Mutating a nanobody against a Thoeris anti-defense 2-like protein

The starting design is a 124-residue nanobody (VHH) that sits against its target with all three CDRs and part of its framework. The target is a Thoeris anti-defense 2-like domain-containing protein from Lactobacillaceae.

Target sequence: MNFGKAIEALKQGYKVARKGWNGKNQYIQYIPSKILNKQLKHDEKYTFSDVLAIKTSNDVIQVGWLATQTDMLAQDWEILPAMAIN

Starting nanobody: DVQLVESGGGLVQPGGSLRLSCAYSGSTEDLARVDWYRQAPGKERELVAGIRLKEDSSADSTNYADSVKGRFTISRDSAKNTVYLQMNSLKPEDTAVYYCNAVVYEGPFIQDYWGQGTQVTVSS

Computed backbone of the complex, before any changes:
């Protein structure tokens, strides 16, 4: 699917990845501000907006994923099923 | 931890109907969505239908694969902690193992939980 469809899927709460990442165990996710703001103390000066994050192949969640032009023009986006069958 | 139990699979003739159930339990207070996937022999697992859960269940939103639009309906009974997949006008190509998947926020992390699957067979 194209990048526009990938963004729609992210807003629905799906994980998405490019087929060209070749099983790097890497994906993009949408995190609602409500979820992030639950982690703040009551006296915090700032709050989170809604964000996109990338789960990297090194198992780091990087909040604030930056799509490249190549990512935006890609047509190999796919929704990731959670793959644990036993 | 979240546990999922699928039920309602079986053998049905073409044009028939089945209702699948996915009962969820455990730590579900930040359950974001429940999805149905299916996997036919020799094929990749595919998304069939999904429901994004809201605190107000009247605000739930649904999405469907093009191949099942107009035939399948996903719904939720929050009092029973259960998501349903009503499958009407079943075709032989709908034959697959159907899996329920729950997506849960655990702090800033998303975790996925799967059921064991239920077999649906559509044949004359």

Every structure and binding effect here comes from computation, not measurement. Numbering is sequential along each chain and follows no antibody scheme.

The binder's R33, D35, L47 and N63 gather around target Y14, while its D30, E55 and D112 form salt bridges with target K38, K34 and K15, respectively. CDR3 also lies over target Q29, P32, I35 and I61, and the framework rests against target P81 and A82. Each round mutates the incumbent, the best design so far.

The first round is R33L/Y105W. In CDR1, R33 lies against target G13 and Y14 and hydrogen-bonds to Y14 and the Q12 backbone. In CDR3, Y105 covers target P32 and I35 and hydrogen-bonds to the Y30 backbone. The predicted effect is unfavorable for binding. The variant cannot be placed reliably on the target, and neither mutation can be blamed alone.

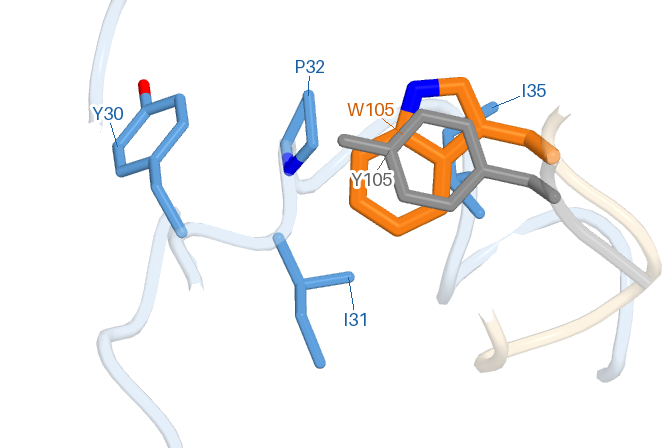
Y105W beside target Y30, P32 and I35, with the old side chain gray, the new one orange and target residues blue. Each close-up shows one of several predicted models, with close polar atoms joined by dashes; a bond that most other predictions lack is treated as absent in the text.

R33I/D112Y replaces the same arginine along with CDR3's D112, which pairs with target K15 and touches A82. The computed call is worse. No dependable pose emerges, so the loss of polar contacts is only a plausible cause.

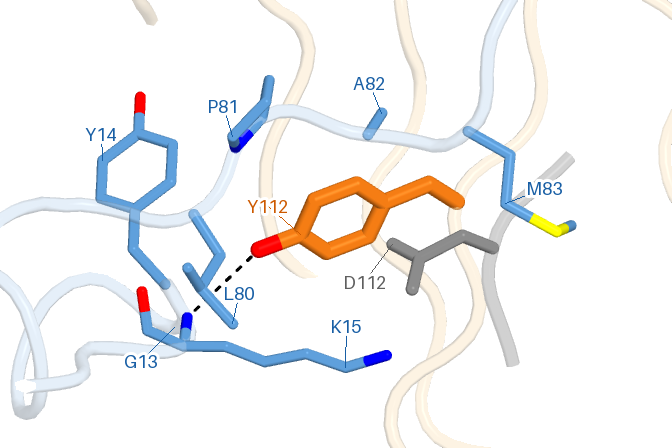
D112Y near target K15, P81 and A82.

R33E, on its own, reverses the charge facing target Q12, G13 and Y14. It would seem to leave predicted affinity far lower. The pose is uncertain, but a carboxylate cannot donate a hydrogen bond to a backbone carbonyl as arginine does, which may explain the drop.

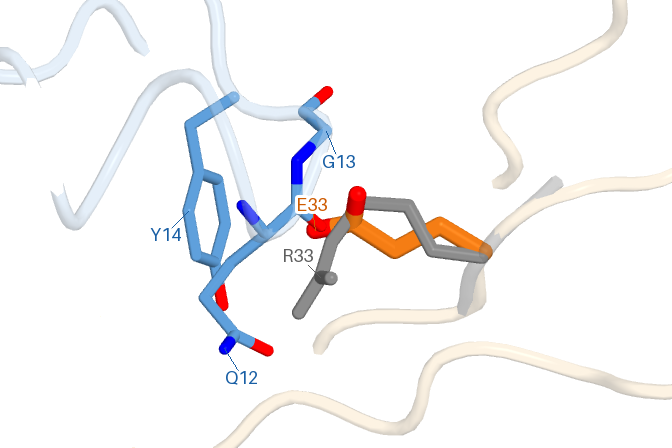
R33E laid onto the earlier design's pose, beside target Q12, G13 and Y14.

R33E/F109H combines that reversal with a change at CDR3's F109, which leans on target I61. The pair is predicted to be strongly affinity-reducing, again without a trustworthy pose. Since R33E alone does comparable harm, we learn little about the histidine.

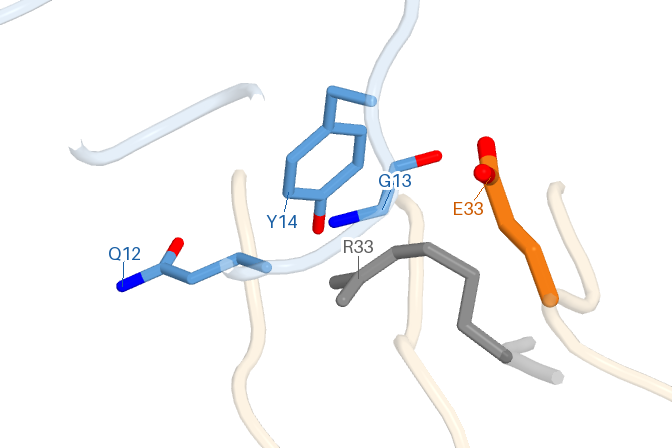
R33E with target Q12, G13 and Y14.

D30E/I110V lengthens the CDR1 acid paired with target K38 and shortens the CDR3 side chain lying on target K15 and Q29. Modelled binding is essentially unchanged, and the incumbent stays. Both new residues keep the old contacts, as conservative substitutions often do, although binder Y105 loses its hydrogen bond to the target backbone.

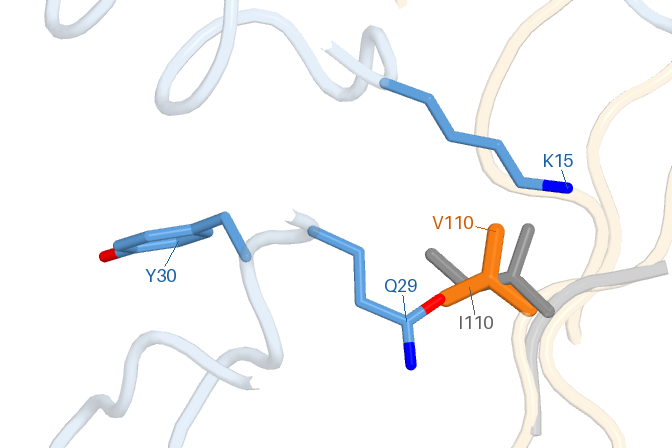
I110V beside target K15 and Q29.

D30L swaps the partner of target K38 for an uncharged side chain of similar size. Carrying it, the binder is expected to hold the target more weakly than the incumbent does. There is no reliable pose to inspect, but the missing salt bridge is the natural suspect.

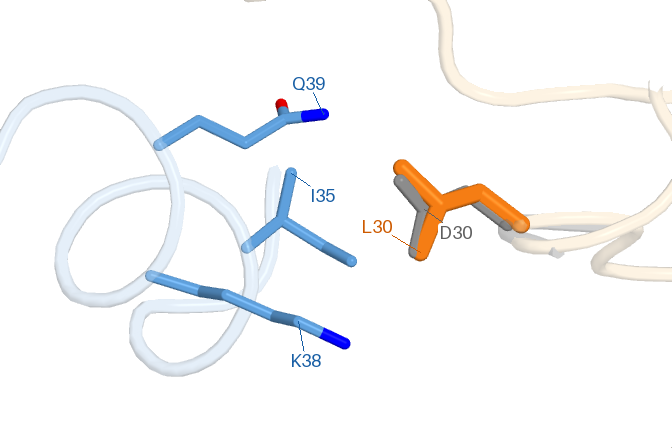
D30L near target I35, K38 and Q39.

E55D shortens the CDR2 acid that pairs with target K34. The computed effect is neutral, and the mutation is not kept. D55 still makes the salt bridge, presumably because the flexible lysine accommodates either length.

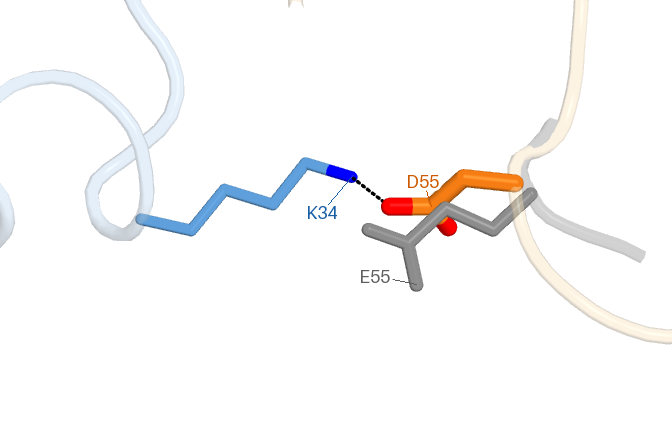
E55D opposite target K34.

E55Y/I110E removes that acid and introduces another where I110 touches target K15 and Q29. The prediction is no real difference, so the starting design remains. Y55 rests against target K34, and E110 bridges to target K15 while binder D112 lets go of K15 and A82. The framework gains contacts with target A82 and I85, and binder Y105 loses its hydrogen bond. Gains and losses may simply cancel.

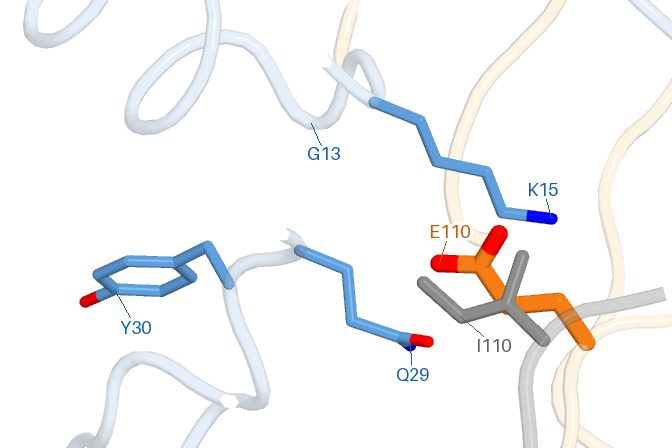
I110E beside target K15 and Q29.

Y105P removes the aromatic ring over target P32 and I35, along with the bond to the Y30 backbone. Predicted affinity comes out lower. No pose is convincing, though proline would offer less surface and could distort CDR3.

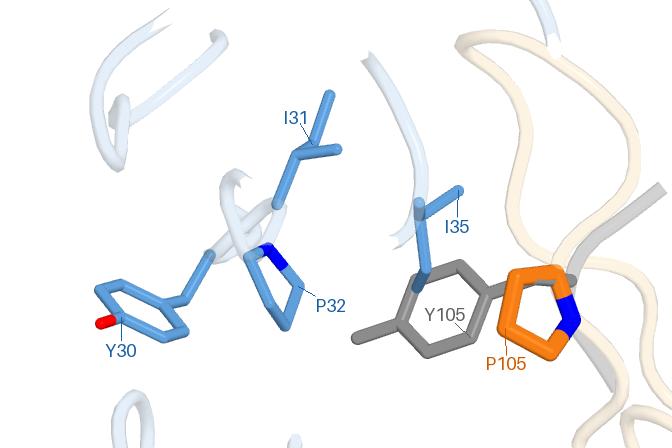
Y105P with target Y30, P32 and I35.

R33Y/G107S puts a ring in place of the arginine at target Y14 and adds a side chain to a CDR3 glycine that grazes target I35 and Q39. The computation marks the pair as affinity-reducing. Its placement is unresolved and the serine may contribute, but every variant lacking R33 has now fallen behind.

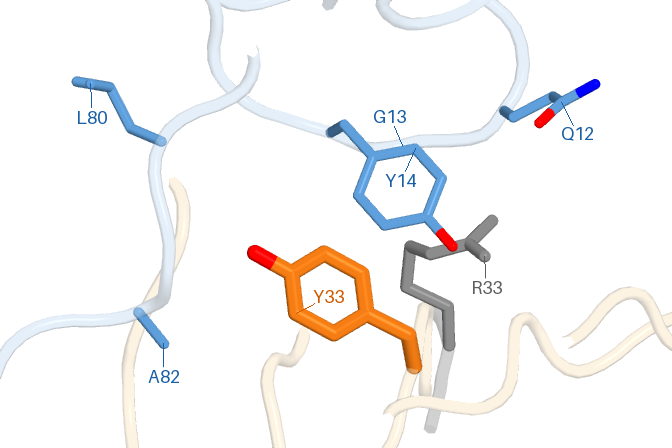
R33Y near target Q12, G13 and Y14.

Y105F/P108L takes the hydroxyl off the ring covering target P32 and I35, and replaces a CDR3 proline that only brushes target Q29, I31 and L36. The pair strengthens predicted binding and becomes the incumbent. F105 loses the hydrogen bond but sits against target I31, P32 and I35. L108 reaches target L36 and Q39, and its backbone hydrogen-bonds to Q29. Elsewhere, binder N63 meets target Q12 and binder W114 meets target I85. Leucine brings nonpolar reach and a backbone NH that proline lacks, an attractive explanation, although the two mutations are not separated.

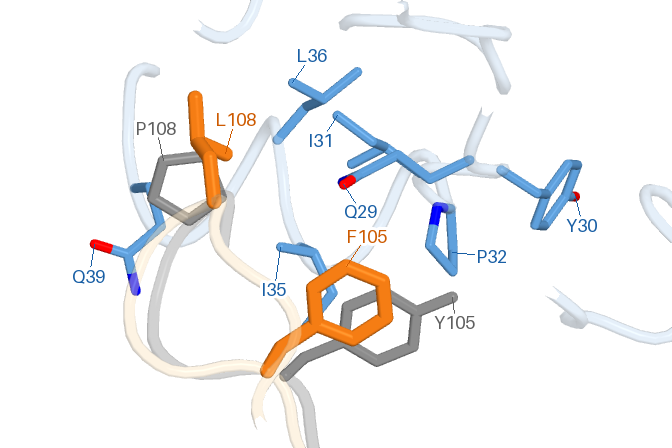
Y105F/P108L against target Q29, I31, P32, I35, L36 and Q39.

G50N adds a side chain to a CDR2 glycine in marginal contact with target Y14. With it, the modelled interaction is weaker than the new incumbent's. The variant finds no clear pose; perhaps there is too little room beside the tyrosine.

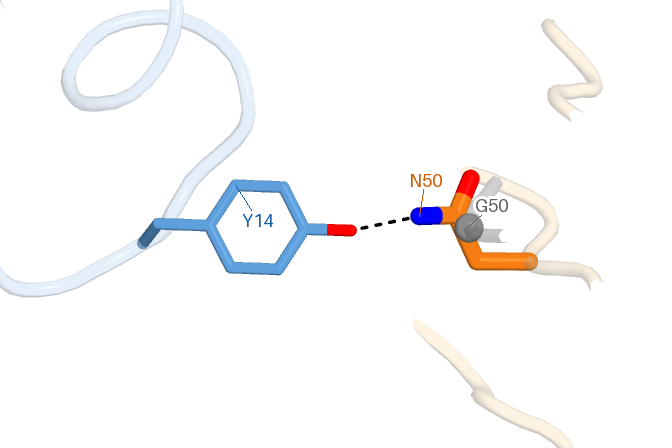
G50N beside target Y14.

D30K reverses the charge of a residue that now touches target I35 as well as pairing with K38. The predicted effect is unfavorable. K30 merely skims target Q39, which binder L108 no longer touches, and a new contact between binder R45 and target I85 apparently does not compensate. Taken with the leucine and glutamate variants, this suggests that position 30 needs an acid.

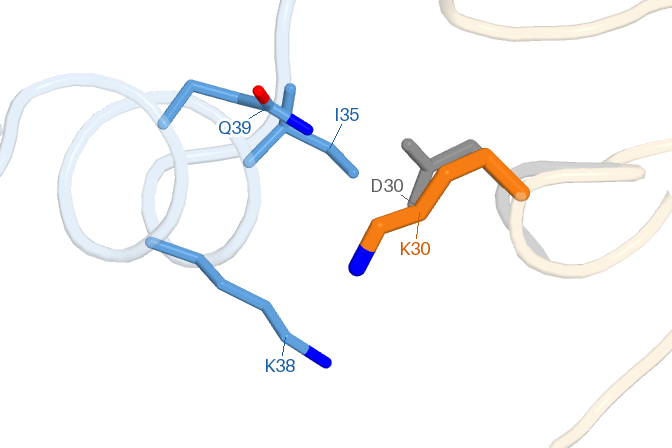
D30K near target I35, K38 and Q39.

I110L moves the branch point of a side chain that, in the incumbent, rests on target Q29. The computed call is better, and the mutation is carried forward. L110 lies against both target K15 and Q29 and makes a backbone hydrogen bond to K15. Branching farther from the main chain may let the loop settle closer, something the beta-branched valine tried earlier would not offer.

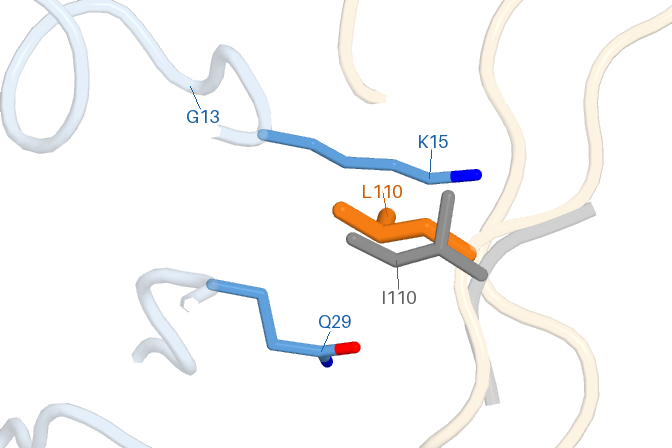
I110L with target G13, K15 and Q29.

G50D puts an acid at the glycine bordering target Y14. It would seem to leave computed affinity far lower. D50 does hydrogen-bond to target Q12 and Y14, and CDR1 gains contacts with target K38 and the G13 backbone. However, binder R33 and D35 both lose their hydrogen bonds to Y14, and R33 stops packing against G13. The aspartate probably disrupts a better arrangement than it creates, consistent with the crowding suspected for asparagine.

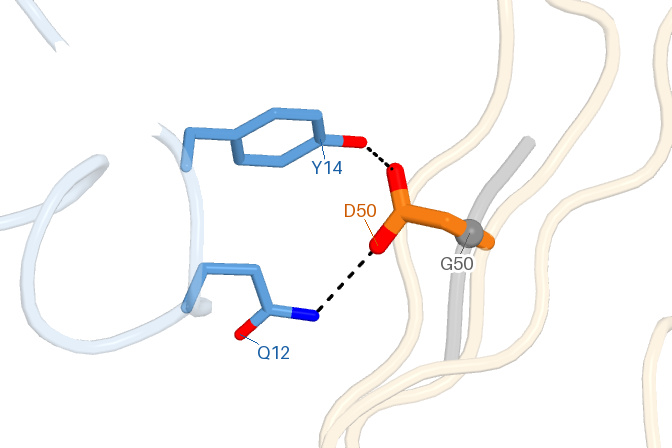
G50D beside target Q12 and Y14.

V103L/F109L changes two CDR3 residues: V103 has no persistent target contact, and F109 now lies on target K55 and I61. The pair is predicted to be affinity-enhancing and takes over as incumbent. L103 just reaches target G13, Y14 and K15, while L109 keeps the ring's partners. Binder L110 trades its packing on target Q29 for a backbone hydrogen bond, and binder L108 loses touch with target I31 and L40. The loop may be seated better, but the contacts do not say which mutation is responsible.

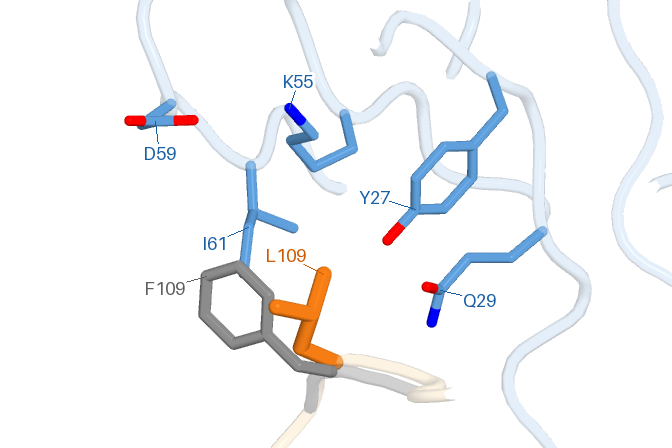
F109L near target Y27, Q29, K55 and I61.

L109Y returns a ring to the position facing target K55 and I61. It leaves predicted binding about where it was, and leucine stays. Y109 keeps only I61, while binder L108 and L110 regain packing on target I31 and Q29, respectively. The position appears to accept either an aliphatic or an aromatic side chain.

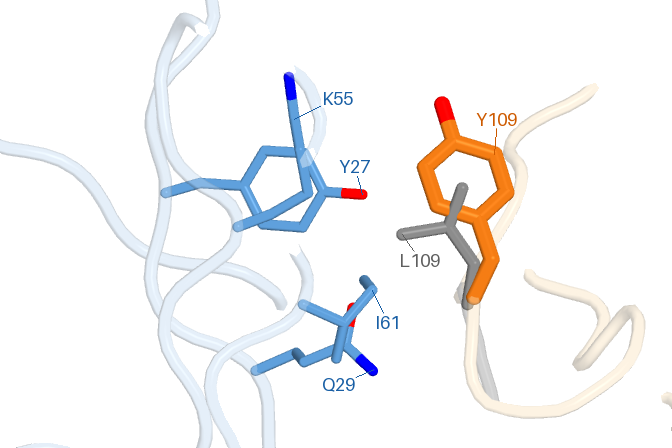
L109Y near target Y27, K55 and I61.

R52L/D112Q neutralizes two charges. In CDR2, R52 hydrogen-bonds to the backbone of target K11 and lies along Q12, while D112 pairs with target K15. Carrying both mutations, the binder makes a weaker predicted interaction than the incumbent. L52 still touches target Q12, Q112 meets target P81, and binder L108 recovers target L40, but the hydrogen bond and salt bridge are gone. Either loss could account for the result.

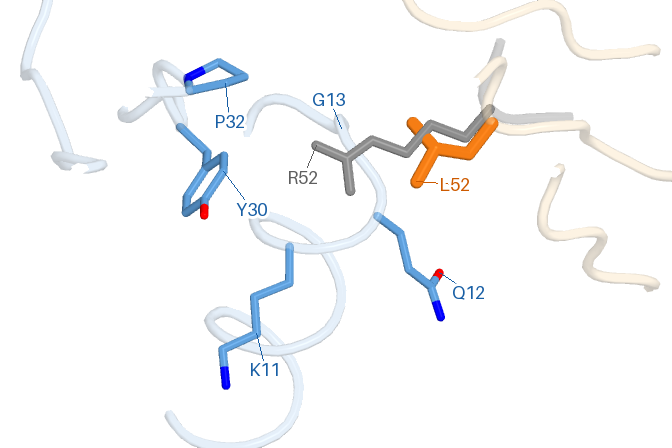
R52L beside target K11 and Q12.

The best design overall is therefore V103L/Y105F/P108L/F109L/I110L, with every retained mutation in CDR3. It is predicted to bind far better than the starting design, and its interface is modelled with confidence.

Final nanobody: DVQLVESGGGLVQPGGSLRLSCAYSGSTEDLARVDWYRQAPGKERELVAGIRLKEDSSADSTNYADSVKGRFTISRDSAKNTVYLQMNSLKPEDTAVYYCNALVFEGLLLQDYWGQGTQVTVSS

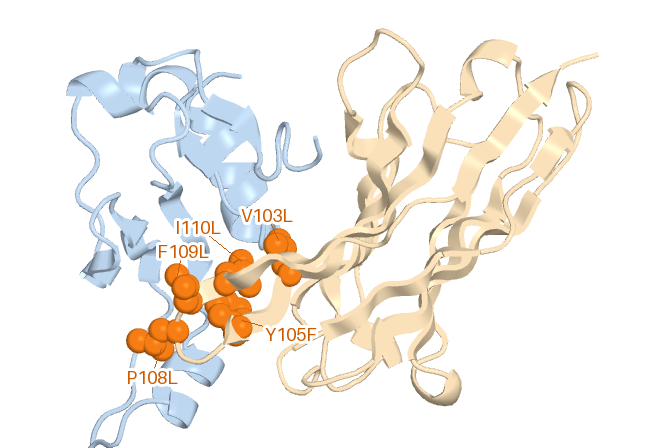
The final complex, with the target pale blue, the binder pale orange and side chains that differ from the start as orange spheres.

Against this target, the predictions favor an intact polar network around Y14. On the binder, that means arginine at 33, with D35 and N63 alongside, and glycine at 50 to leave them room. They also favor an acid at binder position 30, facing target K38. The binder's R52 and D112 are worth keeping, though neither is tested alone, while position 55 looks more forgiving.

In CDR3, the favored side chains are nonpolar: phenylalanine at 105 with leucine at 108 over target I31, P32, I35 and L36, and leucine at 110, whose backbone bonds to target K15 and Q29. With leucine at 103, either leucine or tyrosine at 109 serves against target I61. The changes to avoid are proline at 105, loss of the acid at 30, and replacement of R33 or G50, above all by a negatively charged residue.